# Designing a minibinder against a polyketide synthase carrier domain

The target is the carrier domain of highly reducing polyketide synthase 40 from *Fusarium pseudograminearum*.

Target sequence: EALDAVGQAVLAELSKLTVTPVDRILPHRTLDSYGVDSLVAVELRNWVVAIVAADLSLLLIRESRSIEELIHLVAGKS

Starting binder sequence: QSLRERRLIAFISPLRDYIAANLEKVNEPAFVAELDDMRDRAAREAARETGLDEDDVLREFSYHFERLLRRFRARYAEEEAAANQ

All structures and outcomes here come from computed predictions rather than from measurements.

## Mutant 1: Arg16His + Arg71Ala

According to the structural model, Arg16His + Arg71Ala greatly decreases binding relative to the starting binder, our first template (the best design so far).

In the template, binder Arg16, on helix 1, lies against target Leu17 and forms a salt bridge with target Glu43. Binder Arg71, on helix 3, touches target Val19 and Tyr34 and hydrogen-bonds to target Thr20 and the Tyr34 backbone. Histidine is shorter and mostly neutral, and an alanine side chain cannot hydrogen-bond. The mutant has no reliable placement on the target, and either loss could be responsible.

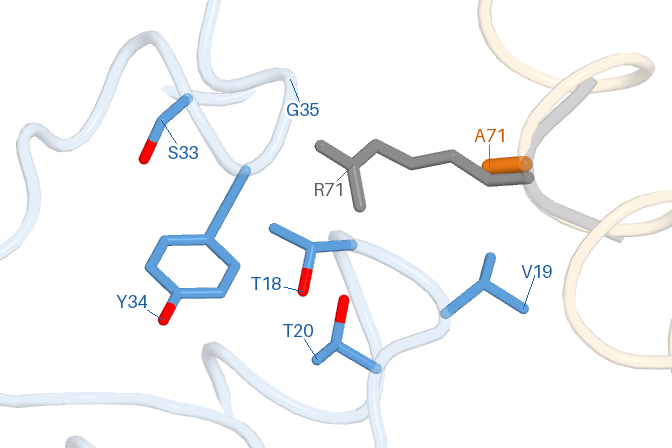
Arg71Ala, with the old side chain in gray, the new one in orange, and target residues including Val19, Thr20 and Tyr34 in blue. Each close-up shows one of several predicted models, with close polar atoms joined by dashes; the text follows the consensus of the predictions, so the two can differ.

## Mutant 2: Arg75Ala

If the binder takes on Arg75Ala, its engagement with the target is predicted to be impaired.

Binder Arg75, on helix 3, rests against target Val19 and Pro21. With alanine, the binding mode becomes uncertain. Arginine has a long hydrocarbon stem as well as a charge, and a methyl group probably cannot cover the same nonpolar patch.

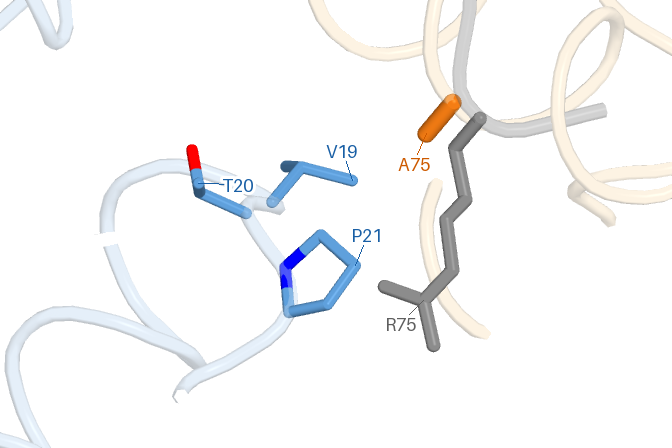
Arg75Ala beside target Val19, Thr20 and Pro21.

## Mutant 3: Arg67Ile + Glu78Tyr

Predicted affinity for Arg67Ile + Glu78Tyr is improved, and this mutant becomes the template.

On helix 3, binder Ile67 touches target Gly35, as the arginine does. Binder position 78 trades a salt bridge with target Arg24 for tyrosine packing against target Pro21 and Arg24. An aromatic ring suits both proline and the flat end of arginine, which may explain the gain, although neither mutation is tested alone. Elsewhere, binder Arg16 now sits near the similarly charged target Lys16.

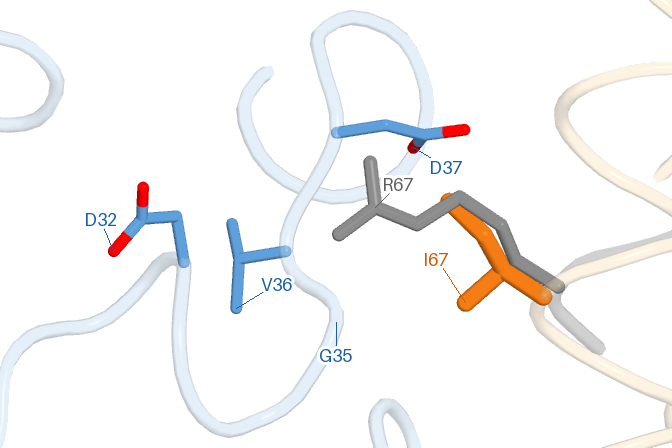
Arg67Ile with target Asp32, Gly35 and Asp37.

## Mutant 4: His64Tyr + Arg71His

Under His64Tyr + Arg71His, the computed affinity moves sharply downward.

In the template, binder His64, on helix 3, hydrogen-bonds to target Asp37 and leans on target Leu39. Binder Arg71 bonds to target Thr20 and the backbone of target Thr18 and Tyr34. Histidine is probably too short to span those partners, but both sites change together, and there is no trustworthy complex to inspect.

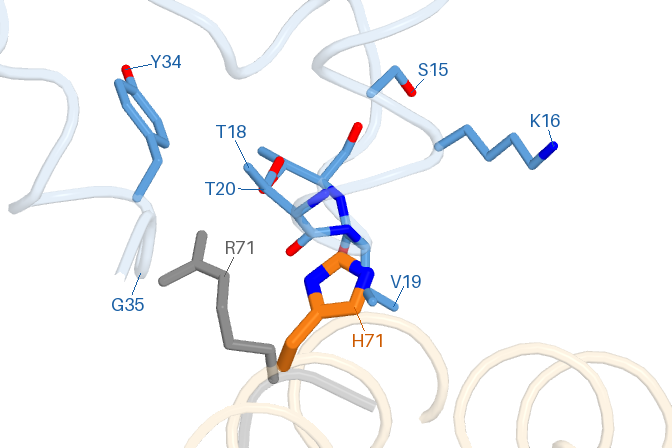
Arg71His, overlaid on the template's pose, near target Thr18, Thr20 and Tyr34.

## Mutant 5: Arg16Met + Arg71Leu

According to the structural model, Arg16Met + Arg71Leu strongly decreases binding to the target.

Both replacements can pack, but methionine cannot form the salt bridge to target Glu43, and leucine cannot supply the hydrogen bonds around target Thr20. No convincing pose emerges, suggesting that the polar end of at least one of these arginines matters.

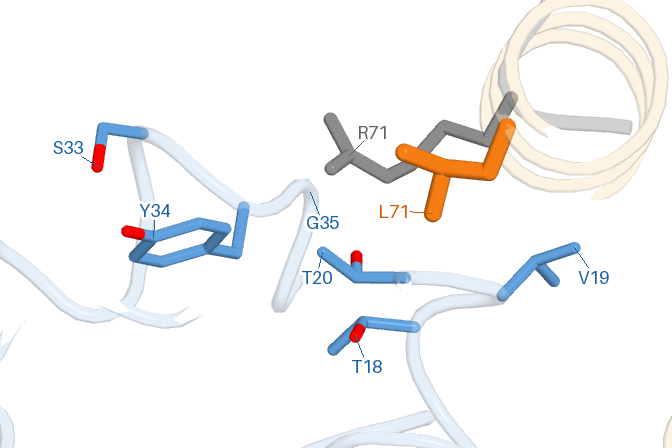
Arg71Leu, superimposed on the template's pose, with target Thr18, Thr20 and Tyr34.

## Mutant 6: Phe72Val

If the binder takes on Phe72Val, its engagement with the target is expected to be enhanced. The mutation joins the template.

Binder position 72, on helix 3, contacts target Val19 with either side chain. With valine, binder Arg16 and Ala20 also reach that residue, binder Ile12 meets target Leu39, and binder Arg16 is no longer close to target Lys16. Packing is lost between binder Phe61 and target Leu39, and between binder Arg75 and target Val19. The smaller side chain plausibly lets helix 1 settle closer to the target.

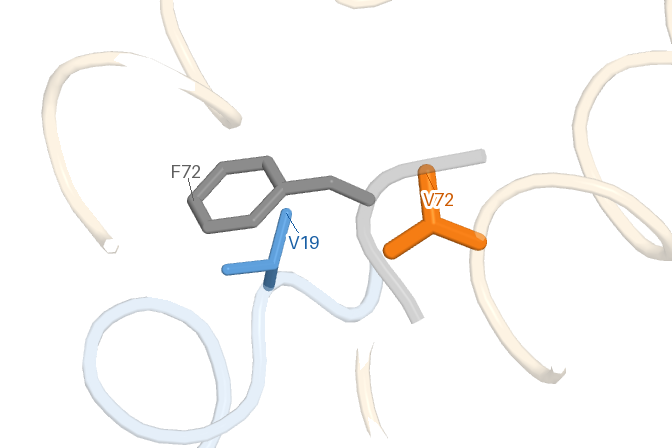
Phe72Val next to target Val19.

## Mutant 7: His64Tyr

Predicted affinity for His64Tyr is severely compromised.

This isolates one mutation from mutant 4, and it is enough to leave the binder without a well-defined pose. Binder His64 combines a hydrogen bond to target Asp37 with packing against target Leu39. Tyrosine can also donate a hydrogen bond, but its larger ring and more distant hydroxyl probably do not fit this site.

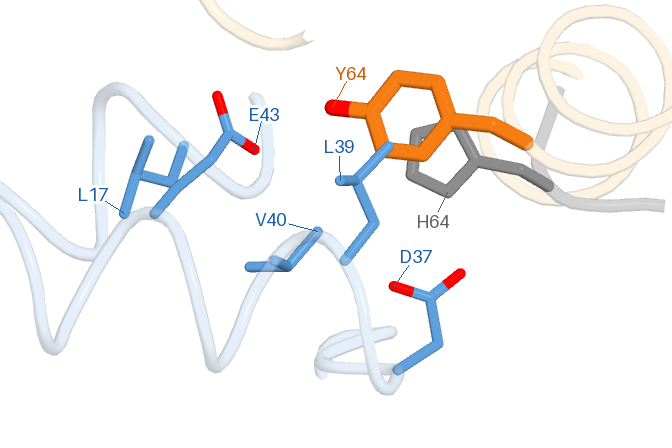
His64Tyr among target Asp37, Leu39 and Val40.

## Mutant 8: Ser13Tyr + Leu68Ala

Under Ser13Tyr + Leu68Ala, the modelled affinity drops steeply.

Binder Ser13, on helix 1, only grazes target Glu43, while binder Leu68, on helix 3, sits against target Val19. Tyrosine may crowd the interface, and alanine may leave a hydrophobic gap. The mutant cannot be placed with confidence, so both explanations remain open.

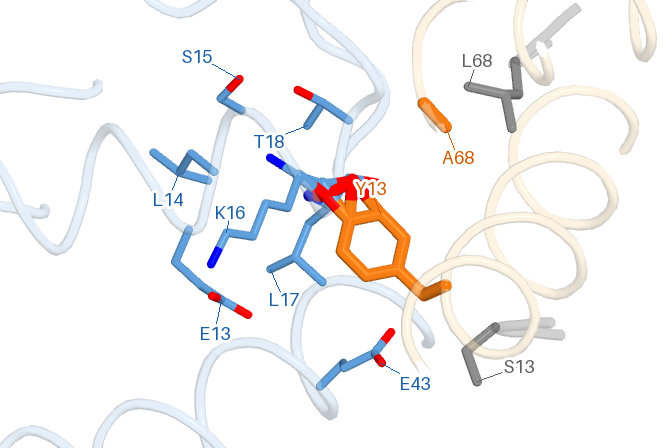
Ser13Tyr + Leu68Ala, with target residues including Lys16, Leu17 and Glu43.

## Mutant 9: Leu8Phe + Ser13Asn

According to the structural model, Leu8Phe + Ser13Asn greatly weakens binding.

Binder Leu8, on helix 1, contacts target Leu39, and binder Ser13 lies just within reach of target Glu43. Both mutations add bulk, which a close-fitting helix may not tolerate. With no dependable pose, we cannot assign the loss to either one.

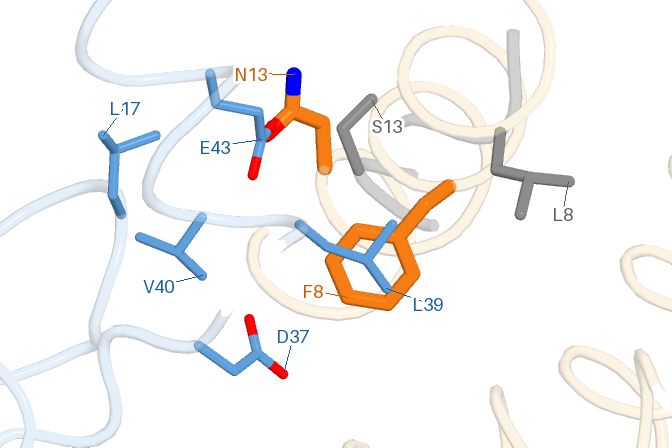
Leu8Phe + Ser13Asn, laid over the template's pose, near target Leu39 and Glu43.

## Mutant 10: Ser13His + Arg71Gln

If the binder takes on Ser13His + Arg71Gln, its engagement is predicted to be badly impaired.

Binder His13 gains packing and a hydrogen bond with target Glu43. Binder Gln71 bonds to the backbone of target Ser33 and Tyr34, but lacks arginine's bonds to target Thr18 and Thr20 and its packing against Tyr34. Binder Arg75 also loses a hydrogen bond to the backbone of target Val19. The losses along helix 3 appear to outweigh the new contact on helix 1.

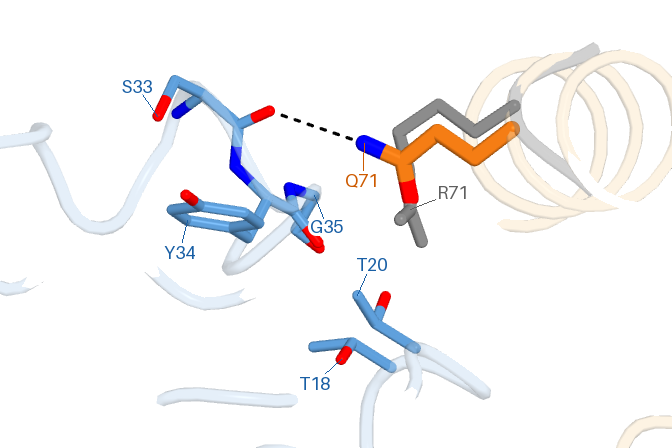
Arg71Gln with target Thr18, Thr20, Ser33 and Tyr34.

## Mutant 11: Arg16Ile + Arg71Trp

Computed affinity for Arg16Ile + Arg71Trp is heavily compromised.

Binder Arg16 covers target Leu17 and Val19 while pairing with target Glu43, and isoleucine could offer only the packing. At binder position 71, tryptophan is large but rigid, without arginine's spread of hydrogen-bond donors. The pose is unresolved, and hydrophobic bulk seems a poor substitute for this pair of arginines.

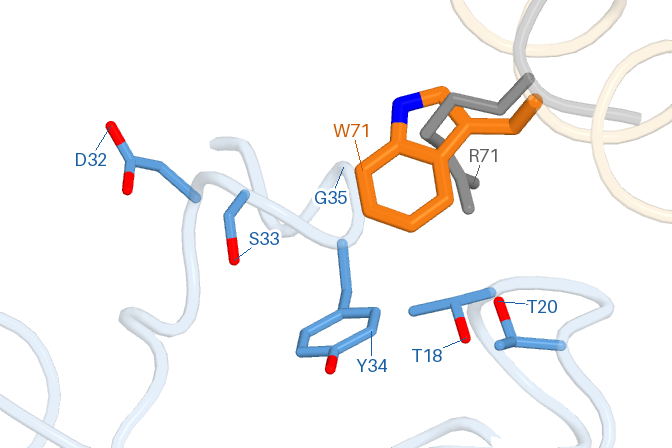
Arg71Trp, placed on the template's pose, beside target Thr18, Thr20 and Tyr34.

## Mutant 12: Arg71Tyr + Glu79Ser

Under Arg71Tyr + Glu79Ser, the predicted affinity moves far downward.

A tyrosine hydroxyl is unlikely to reproduce the bonds from binder Arg71 to target Thr18, Thr20 and Tyr34. Serine removes the charge through which binder Glu79, on helix 3, pairs with target Arg24. The model finds no clear binding mode, and both changes may contribute.

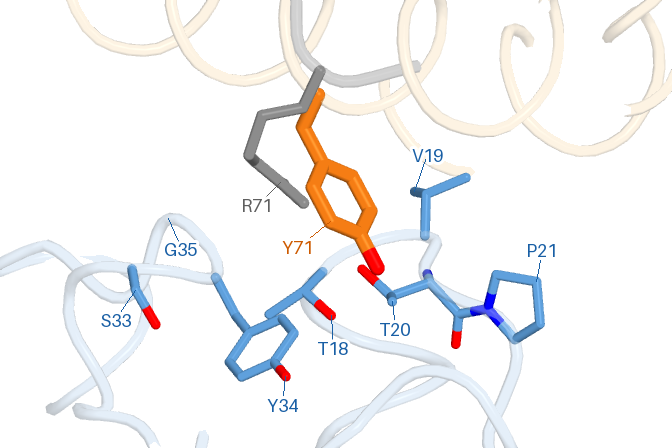
Arg71Tyr, overlaid on the template's pose, with target Thr18, Thr20 and Tyr34.

## Mutant 13: Gln1Pro + Arg71Leu

According to the structural model, Gln1Pro + Arg71Leu sharply decreases binding.

Binder Gln1 lies in the terminal loop and makes no lasting contact with the target. The absence of a reliable pose therefore points mainly to binder Arg71 and its lost hydrogen bonds, although an effect of the proline cannot be excluded.

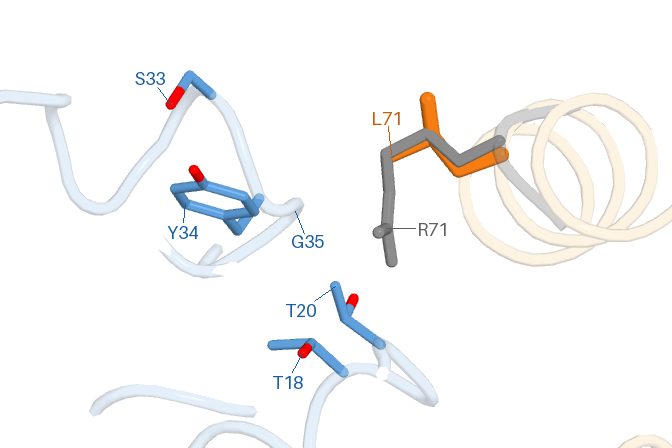
Arg71Leu, mapped onto the template's pose, near target Thr18, Thr20 and Tyr34.

## Mutant 14: Ile67Arg + Glu79Asp

If the binder takes on Ile67Arg + Glu79Asp, its engagement is predicted to be enhanced. Both mutations enter the template.

Binder Ile67 has no persistent contact at this stage, whereas the restored arginine forms a salt bridge with target Asp32 and hydrogen-bonds to its backbone. Binder Asp79 keeps the salt bridge to target Arg24 with a shorter side chain, and binder Arg75 now lies against that arginine despite their like charges. Either mutation could supply the gain. Notice that Arg67 in the starting binder only touches target Gly35: a residue's role can depend on the rest of the design.

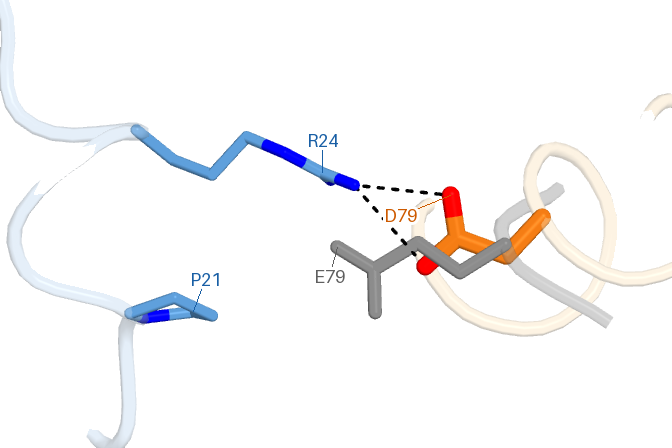
Glu79Asp beside target Pro21 and Arg24.

## Mutant 15: Glu5Ser + Arg67Lys

Predicted affinity for Glu5Ser + Arg67Lys is essentially unaltered, and the template stays as it is.

On helix 1, binder Ser5 retains glutamate's contacts with target Leu39 and Val42, but not with target Ser38. Binder Lys67 does not maintain the link to target Asp32. Unless the two mutations offset each other, that salt bridge contributes less than its appearance suggests.

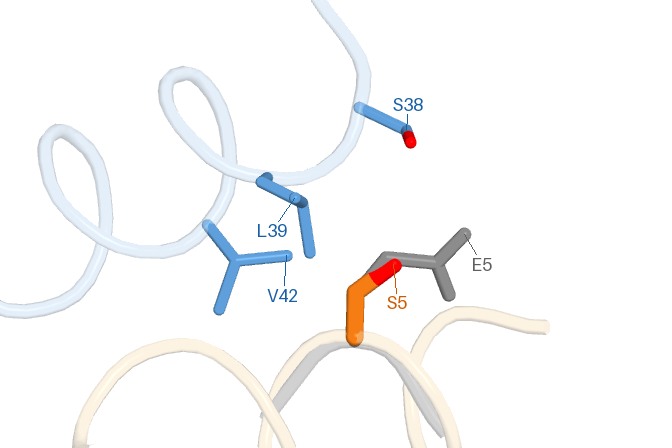
Glu5Ser with target Ser38, Leu39 and Val42.

## Mutant 16: Arg6Gln + Ile9Val

Under Arg6Gln + Ile9Val, the computed affinity moves upward, and both helix 1 mutations are carried forward.

Binder Arg6 touches target Val42 but places its positive charge near target Arg45. Glutamine keeps the packing, removes the likely repulsion and hydrogen-bonds to target Asn46. Binder Val9 preserves isoleucine's contacts with target Leu39, Val42 and Glu43, and binder Ile12 now reaches target Glu43 too. Charge relief is an attractive explanation, but the smaller valine may also improve the fit.

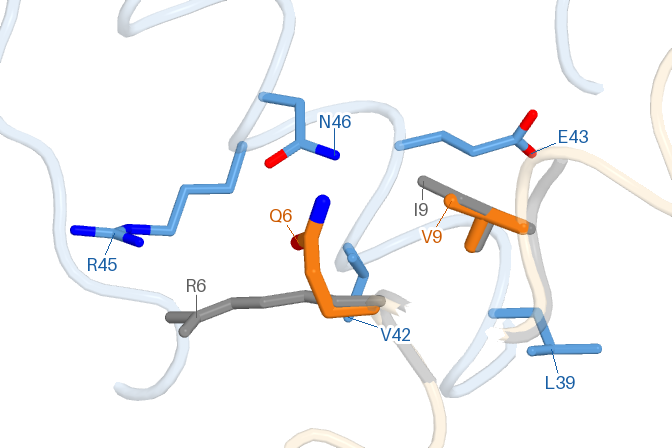
Arg6Gln + Ile9Val facing target Leu39, Val42, Glu43, Arg45 and Asn46.

## Mutant 17: Arg16His + Glu60Tyr

According to the structural model, Arg16His + Glu60Tyr greatly decreases binding.

Binder His16 still touches target Val19 but loses target Leu17 and the salt bridge to target Glu43. On helix 3, binder Tyr60 merely brushes target Leu39, against which the glutamate packs. Helix 1 also loses the contacts of binder Glu5, Gln6 and Val9 with target Ser38, Asn46 and Val42, respectively. Since binder Arg71 is intact, this suggests an anchoring role for Arg16, though Glu60Tyr may share the blame.

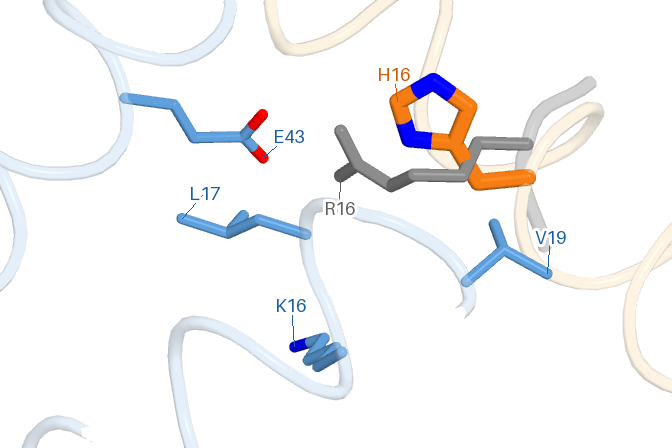
Arg16His with target Leu17, Val19 and Glu43.

## Mutant 18: Gln6Arg + Asp79Glu

If the binder takes on Gln6Arg + Asp79Glu, its engagement is expected to be impaired, so the template is retained.

Neither restored residue holds a stable contact. Binder position 6 loses target Val42 and Asn46, and binder position 79 loses target Arg24. Binder Phe61 and Arg75 also part from target Leu39 and Arg24, respectively. This supports keeping Gln6 and Asp79 in the binder, without separating their contributions.

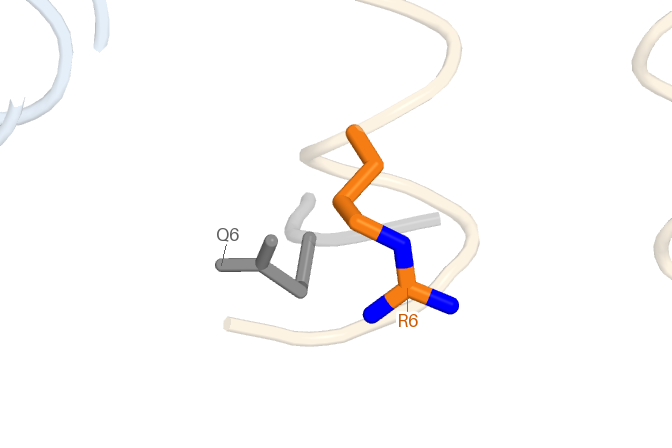
Gln6Arg, with the template laid onto the mutant's pose and no target residue near enough to be drawn.

## What the target wants from a binder

The best design is mutant 16, which has a confidently modelled interface and is predicted to bind far better than the start. It carries Arg6Gln + Ile9Val + Phe72Val + Glu78Tyr + Glu79Asp, with binder position 67 back at arginine.

Final binder sequence: QSLREQRLVAFISPLRDYIAANLEKVNEPAFVAELDDMRDRAAREAARETGLDEDDVLREFSYHFERLLRRVRARYAYDEAAANQ

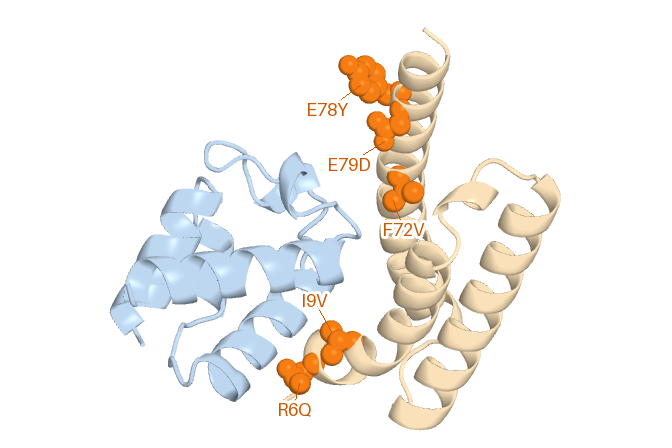
The final complex, with the target in pale blue, the binder in pale orange, and side chains that differ from the start as orange spheres.

The predictions favor hydrophobic packing around target Val19 and Leu39, supported by well-placed polar groups. Single mutations argue for keeping binder His64, a compact hydrogen-bonding ring beside target Asp37, and binder Arg75, a long side chain by target Val19 and Pro21. Paired mutations argue for binder Arg71, bonding to target Thr18, Thr20 and Tyr34, and binder Arg16, pairing with target Glu43. Every mutant lacking either of these last two arginines fares far worse.

For packing, the predictions favor moderate size: valine at binder position 72 and, less certainly, valine at 9 and leucine at 8 and 68. At the edges, they favor neutral, polar binder Gln6 near target Arg45 and Asn46, and short, acidic binder Asp79 near target Arg24. Binder positions 5 and 67 seem more tolerant, and binder Tyr78 has no steady contact in the final complex, so its role is unclear.

The changes to avoid, according to the predictions, are replacing binder Arg16, Arg71 or Arg75, putting tyrosine at binder position 64, and probably adding bulk at binder positions 8 and 13 or positive charge beside target Arg45.